# Substitutions in a nanobody against a Ralstonia transcriptional regulator

The target is a transcriptional regulator from Ralstonia mannitolilytica, possibly a single domain of it.

Target sequence: MVDFMRRITSLLSIEQQCLMFGKQCFMLVSMSKVDPQALEAIREAVEKVGGPSSLARLLMITPQMVTQWISEDEKRRRPVAAIHCPSIESATGISRKRLRPADWQRLWPELQEREGAAA

Starting nanobody, numbered sequentially along the chain: QVQLQESGGGLVQAGGSLRLSCAASGTTDNIDTMGWYRQAPGKERELVAGINRRGITIYADSVKGRFTISRDNAKNTVYLQMNSLKPEDTAVYYCAVVEGLSDDPDDWERYWGQGTQVTVSS

In silico complex, binder last:
């Protein structure tokens, strides 16, 4: 169980994996809470591009995925998919580190090297 | 209802440049987002660059600073200027378009080109 979750979360978005595995994925994802800083970041990003539909069209994803990222309902809320964070940063300037504050170091280890060298 | 015509692909040496074009025809009044995806053999299709109706652009990390997306709304054409090409950029490049401006995604349509091959030799 734990090894399965770790492998899935390293390469694909939680939402993509949930759609693949259905009800079983729902139980695992529902137990994690989105960081309030991440929620603020994605809401800021959505506002900058002109709304959830605008962001969804730009990323060529469903608007339901975006509305889950910004949802007021904690049970329906999902973390921003890691695969989309670089694109969101590119479009809005909202850092992927803010979008994924708990695990950006694992997702993008090259950013630690860049900051160490540049900082 | 939207038809896409891609051009500009081909074979180029590493460090060289190519410019891709994609012209949209048909019912084009409500095209919002235009962009480029690429797919190398055995890999998933990935975003390269996109641009929406208001000029907001996105780029993949791997092409940022080397590729530039632009669009001509009068011609309904999107361009991808690809500079400093690397062998890793070798792929089939697909033009992609989202038609639909409302907040109801049932009114949206996605269109894909047939793809144009870009090959970068070392």
């Amino acid at each position: 169980m734990v090894d399965f979750m770790r492998r899935i979360t390293s390469l694909l978005s939680i939402e993509q994996q949930c759609l693949m595995f259905g009800k079983q994925c729902f139980m695992l994802v529902s137990m994690s809470k989105v960081d309030p800083q991440a929620l603020e970041a994605i809401r800021e990003a959505v506002e900058k591009v002109g709304g959830p539909s605008s962001l969804a069209r730009l990323l060529m994803i469903t608007p339901q995925m975006v509305t889950q990222w910004i949802s007021e309902d904690e049970k329906r809320r999902r973390p921003v998919a890691a695969i989309h964070c670089p694109s969101i940063e590119s479009a809005t300037g909202i850092s992927r580190k803010r979008l994924r504050p708990a695990d950006w170091q694992r997702l993008w280890p090259e950013l630690q090297e860049r900051e160490g060298a540049a900082a | 209802q939207v038809q896409l015509q891609e051009s500009g692909g081909g074979l180029v040496q590493a460090g060289g440049s190519l410019r891709l074009s994609c012209a949209a025809s048909g019912t084009t009044d409500n095209i919002d987002t235009m962009g480029w995806y690429r797919q190398a053999p055995g890999k998933e299709r990935e975003l390269v660059a996109g641009i929406n109706r208001r000029g907001i652009t996105i780029y993949a990390d791997s092409v940022k600073g080397r590729f530039t997306i632009s669009r001509d709304n009068a011609k309904n054409t999107v361009y991808l200027q690809m500079n400093s090409l690397k062998p890793e950029d070798t792929a089939v490049y697909y033009c992609a378009v989202v038609e639909g401006l409302s907040d109801d995604p049932d009114d949206w349509e996605r269109y894909w080109g047939q793809g144009t091959q870009v090959t970068v030799s070392s």

All structures and binding effects described here are computed predictions, and none has been measured.

## Step 1: L101Y and D103L

With L101Y and D103L in CDR3, the nanobody is predicted to bind much more weakly than the starting design, which remains the reference. Originally, L101 only grazes target R57, and D103 only grazes target S53. The variant has no reliable bound pose, and such faint contacts do not explain so large a loss.

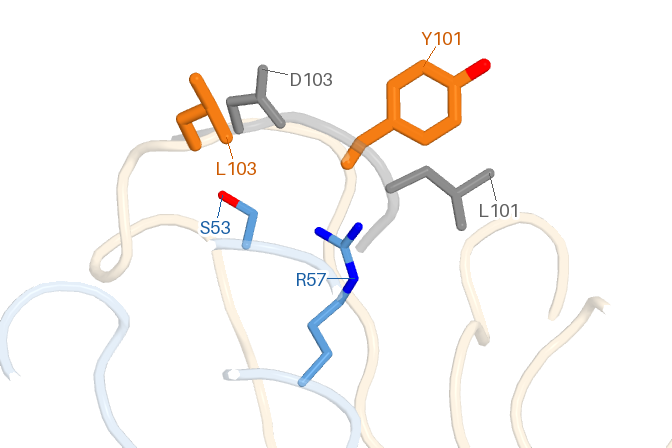
L101Y and D103L, overlaid on the reference pose near target S53 and R57, with old side chains gray, new ones orange and target residues blue. In every panel, a dashed line is a polar contact in that particular model; the text goes by what most predictions agree on, which may be fewer bonds.

## Step 2: D103N and W108Q

The modelled interface deteriorates with D103N and W108Q, both in CDR3, and neither is kept. Position 103 stays at the fringe of target S53. W108 lies against target S53, A56, R57 and P63, whereas glutamine packs only on R57 and P63 and hydrogen-bonds to the S53 backbone. That bond may be poor compensation for a broad aromatic surface, although the charge removed at 103 could also matter.

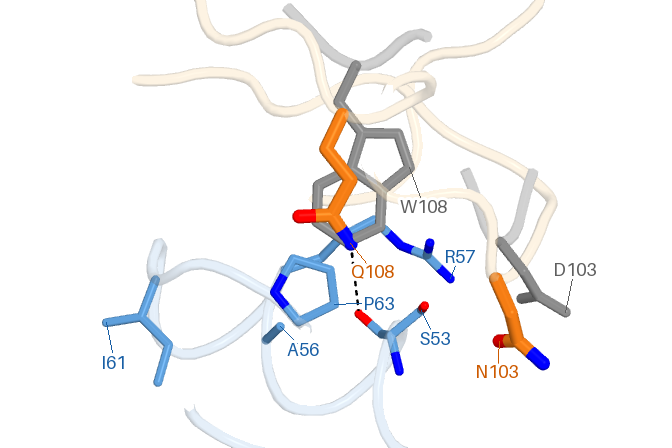
W108Q and D103N with target S53, A56, R57, I61 and P63.

## Step 3: L101E and R110M

The CDR3 pair L101E and R110M leaves predicted binding about the same, so the reference stands. E101 makes a backbone hydrogen bond with target R57. Methionine at 110 packs on target M60 but gives up the arginine's hydrogen bond to the M60 backbone, which nanobody Y37 now engages. Elsewhere, nanobody T33 gains packing on M60 while A96 loses it, and nanobody Y59 loses its bond to target S90. The gains and losses appear to cancel.

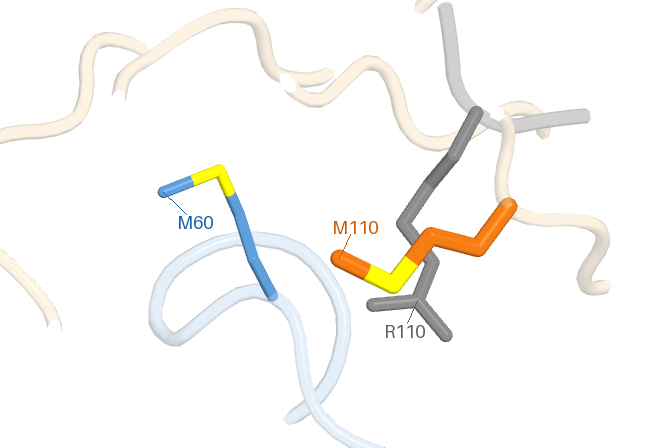
R110M beside target M60.

## Step 4: D32W and R54W

Placing D32W in CDR1 and R54W in CDR2 is expected to hurt severely, and the pair is dropped. D32 forms a salt bridge with target R57, and R54 hydrogen-bonds to the backbone of target V49. No dependable pose emerges for the variant. Tryptophan cannot form a salt bridge and its rigid ring may crowd either site, but the two effects cannot be separated.

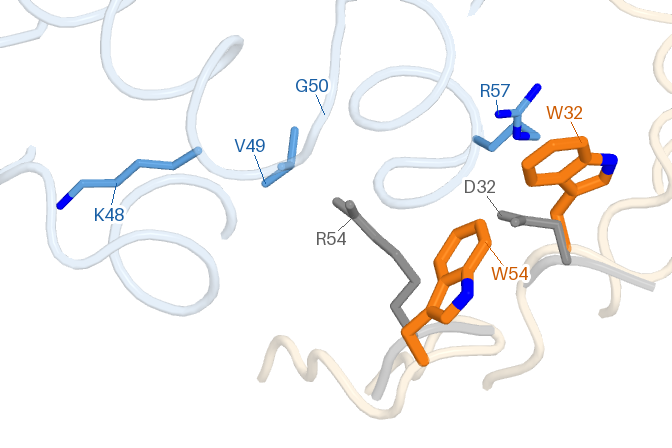
R54W and D32W, overlaid on the reference pose with target K48, V49, G50 and R57.

## Step 5: I56E and Y59R

A variant carrying I56E and Y59R in CDR2 is predicted to bind more weakly and is set aside. I56 rests on target V49 and A91, a nonpolar patch suited to isoleucine. Glutamate leaves that patch and merely brushes target L58, plausibly because a charge is costly to bury there. R59 also loses the backbone hydrogen bond that Y59 makes with target S90. New CDR3 backbone bonds to target R57 and S53 do not offset the losses.

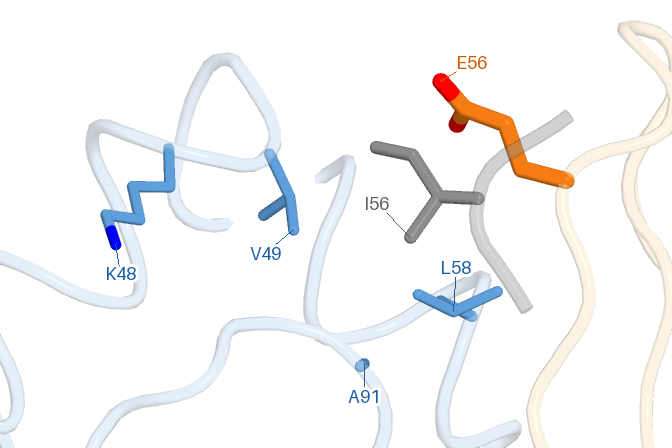
I56E with target K48, V49, L58 and A91.

## Step 6: L101W

On its own, L101W in CDR3 makes the modelled interface deteriorate sharply, and it is not kept. Leucine has only a glancing contact with target R57, and tryptophan has no persistent target contact. Nanobody W108 also loses its packing on target S53, which suggests an indirect effect through the shape of the loop.

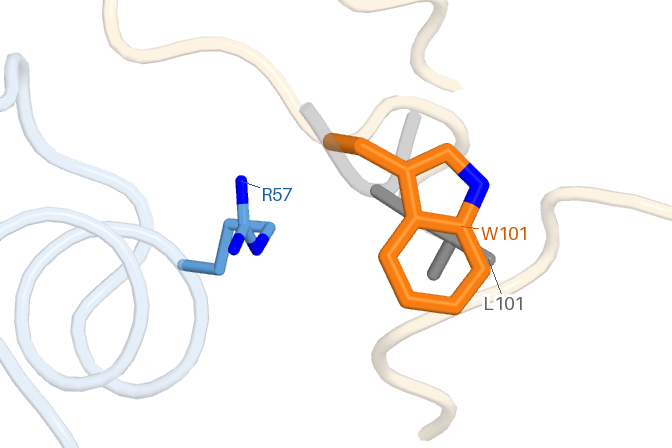
L101W near target R57.

## Step 7: I58L and E99A

Combining I58L in CDR2 with E99A in CDR3 is expected to help, and this variant becomes the reference. Nanobody I58 packs on target L58, S87 and A91. Leucine retains these partners and adds S90, so branching farther from the backbone may fit this helical surface better at no cost in hydrophobicity. Position 99 has no lasting target contact before or after, but removing its charge could affect the loop. Neither substitution can claim the gain alone.

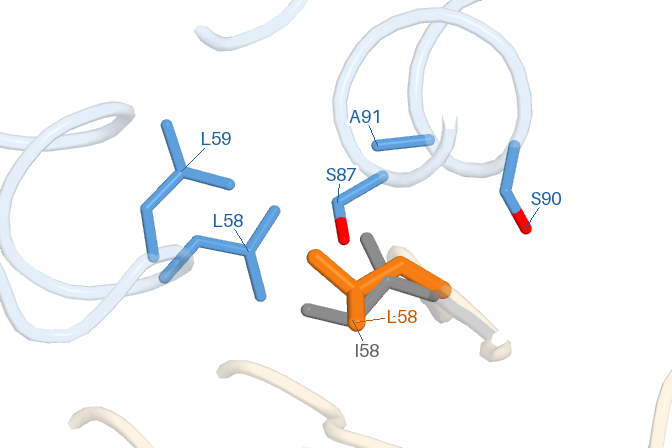
I58L with target L58, L59, S87, S90 and A91.

## Step 8: D32W and I56Y

The nanobody is predicted to bind far more weakly with D32W in CDR1 and I56Y in CDR2, so both are discarded. In the reference, D32 lies against target R57, and I56 against target V49 and A91. The variant finds no convincing pose. D32W also appears in the large loss of step 4, which makes it a suspect, but it is never tried alone and tyrosine may be too bulky at 56.

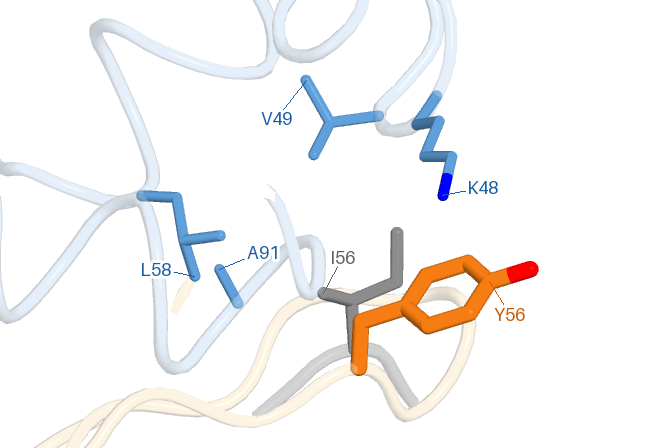
I56Y, overlaid on the reference pose with target K48, V49, L58 and A91.

## Step 9: V98R

V98R in CDR3 is expected to hurt badly, and valine stays. V98 packs against target R57 and M60, whereas the arginine variant cannot be placed on the target with confidence. A long, positive side chain probably both overfills this site and repels R57.

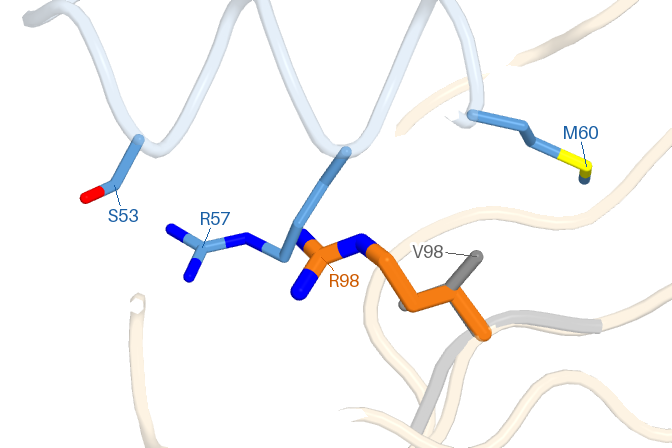
V98R, overlaid on the reference pose with target S53, R57 and M60.

## Step 10: L101G

With L101G in CDR3, the modelled interface deteriorates greatly, and the reference is unchanged. Leucine's slight contact with target R57 cannot account for the loss of a reliable pose. Glycine and tryptophan each fare badly here, as does tyrosine in a pair, while glutamate is tolerated alongside R110M. One inference is that the loop needs a medium-sized side chain at 101 to hold its shape.

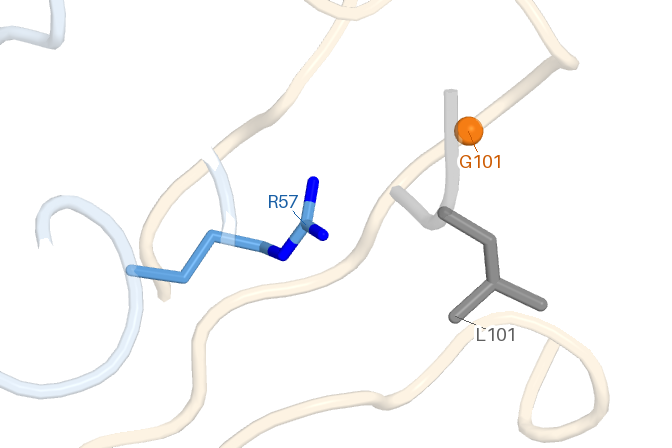
L101G, overlaid on the reference pose near target R57.

## Step 11: G100L

The G100L variant, altered in CDR3, is predicted to bind more tightly and becomes the reference. Leucine, like glycine, hardly reaches target R57, and the changes occur elsewhere. Nanobody T33 gains a hydrogen bond to the R57 backbone and packing on target M60, while nanobody P105 moves from target P63 to S53. Nanobody S102 and D103 lose hydrogen bonds to R57 and S53, respectively. Replacing a flexible glycine may steer the loop into a better overall fit.

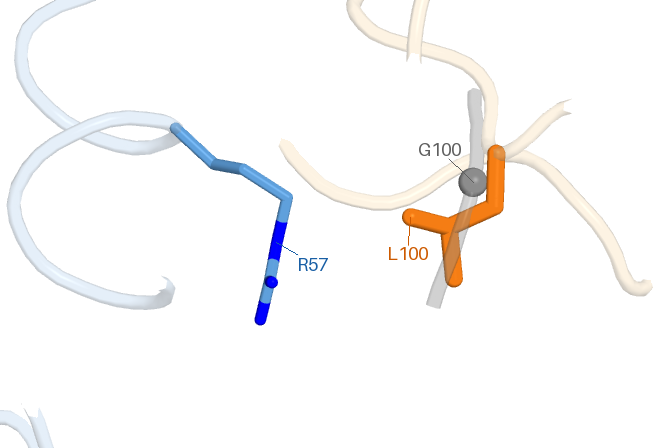
G100L near target R57.

## Step 12: T57R and P105V

Predicted binding is essentially unchanged by T57R in CDR2 and P105V in CDR3, and neither is adopted. Nanobody position 57 only skims target S90 and A91 with either side chain. Valine, compact and nonpolar like proline, preserves both the packing on target S53 and the backbone hydrogen bond to target R57.

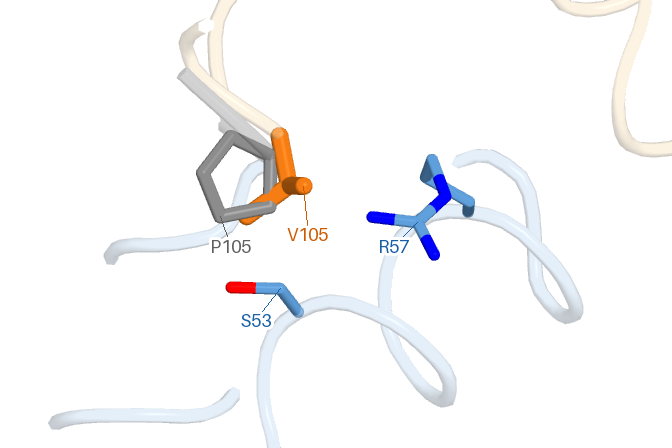
P105V with target S53 and R57.

## Step 13: R54I and L58R

Together, R54I and L58R in CDR2 are expected to hurt, and the reference is retained. Isoleucine cannot supply the side-chain hydrogen bond from R54 to the target V49 backbone, and it makes no stable target contact. Nanobody R58 hydrogen-bonds to the backbone of target L58 and L59 and packs on them and S87, but loses leucine's contacts with S90 and A91. Either loss could outweigh the new bonds.

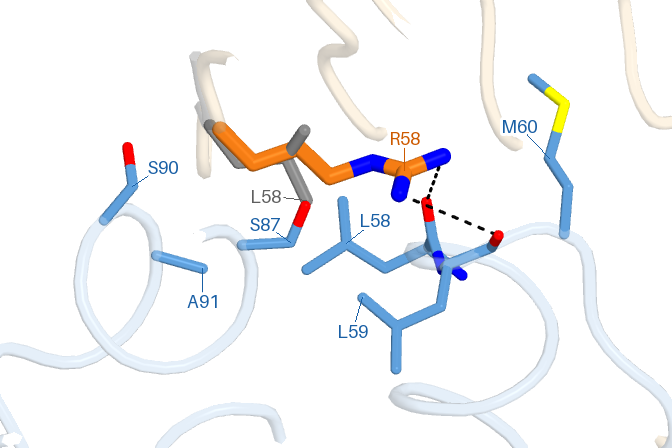
L58R with target L58, L59, M60, S87, S90 and A91.

## Step 14: I56A and A96Y

The modelled interface deteriorates drastically under I56A in CDR2 and A96Y in CDR3, so neither is carried forward. I56 covers target V49 and A91, and A96 sits against target M60. The variant has no trustworthy pose. Alanine may leave a gap at 56, and tyrosine may collide with M60, but the pair does not reveal which matters more.

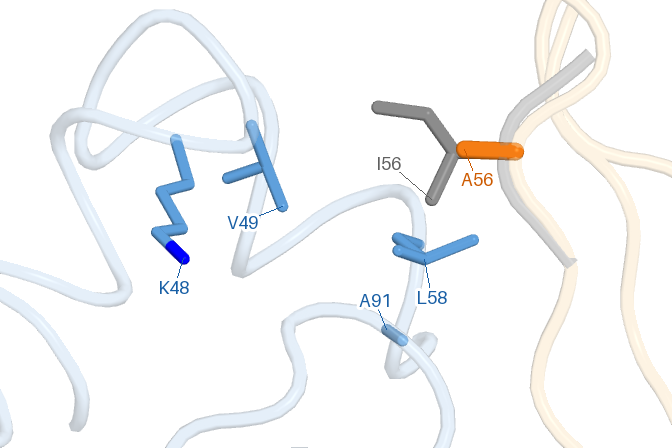
I56A, overlaid on the reference pose with target K48, V49, L58 and A91.

## Step 15: T33I and P105Q

With T33I in CDR1 and P105Q in CDR3, the design is predicted to bind much more weakly, and both are left out. Isoleucine still packs on target R57 and L58 but, lacking threonine's hydroxyl, loses the hydrogen bond to the R57 backbone. It also loses contact with target M60. Q105 keeps the backbone bond to R57 but no longer packs on target S53. Nanobody D32, N52 and R110 lose contacts too, suggesting a wider loosening that either substitution could cause.

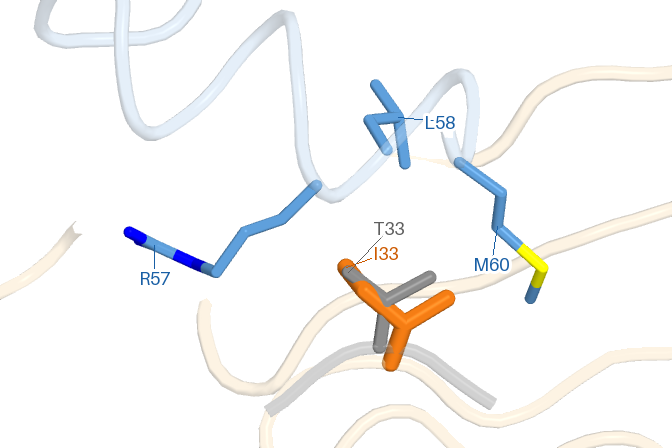
T33I with target R57, L58 and M60.

## The final design

The best design is the reference from step 11, carrying I58L, E99A and G100L. It has a confidently modelled interface and is predicted to bind much more tightly than the start.

Final sequence: QVQLQESGGGLVQAGGSLRLSCAASGTTDNIDTMGWYRQAPGKERELVAGINRRGITLYADSVKGRFTISRDNAKNTVYLQMNSLKPEDTAVYYCAVVALLSDDPDDWERYWGQGTQVTVSS

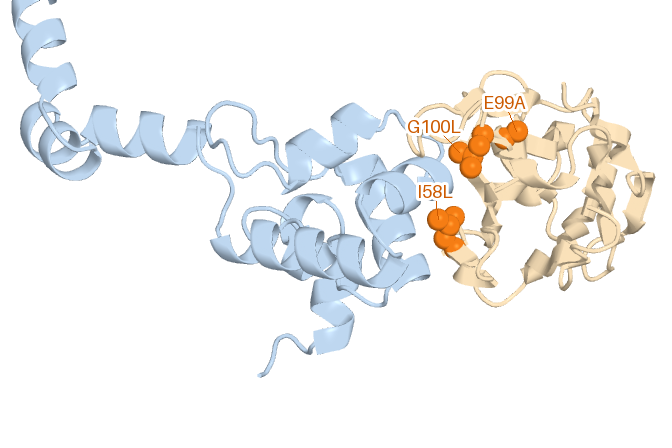
The final complex, with the target pale blue, the nanobody pale orange and the side chains that differ from the start as orange spheres.

## What the predictions favor

The modelled interface centers on target R57, L58 and M60. Around them, the predictions favor an acidic side chain at nanobody position 32 for the salt bridge, threonine at 33, compact nonpolar residues at 96 and 98, and a broad aromatic at 108. Nanobody R110 bonds to the M60 backbone, though methionine is tolerated there alongside L101E.

In CDR2, they favor branched aliphatic side chains at 56 and 58 against target V49, L58 and A91, with R54 reaching the V49 backbone and the Y59 backbone bonding to target S90. Framework D61 forms a salt bridge with target R96, but is never varied. In CDR3, leucine at 100 and a medium-sized residue at 101 appear to matter through loop shape, and proline or valine suits 105.

The predictions disfavor arginine at 98 and glycine or tryptophan at 101. Less certainly, because the evidence comes from paired substitutions, they also argue against charges at 56 and 58, shrinking 56, and large aromatics at 32, 54, 56 and 96.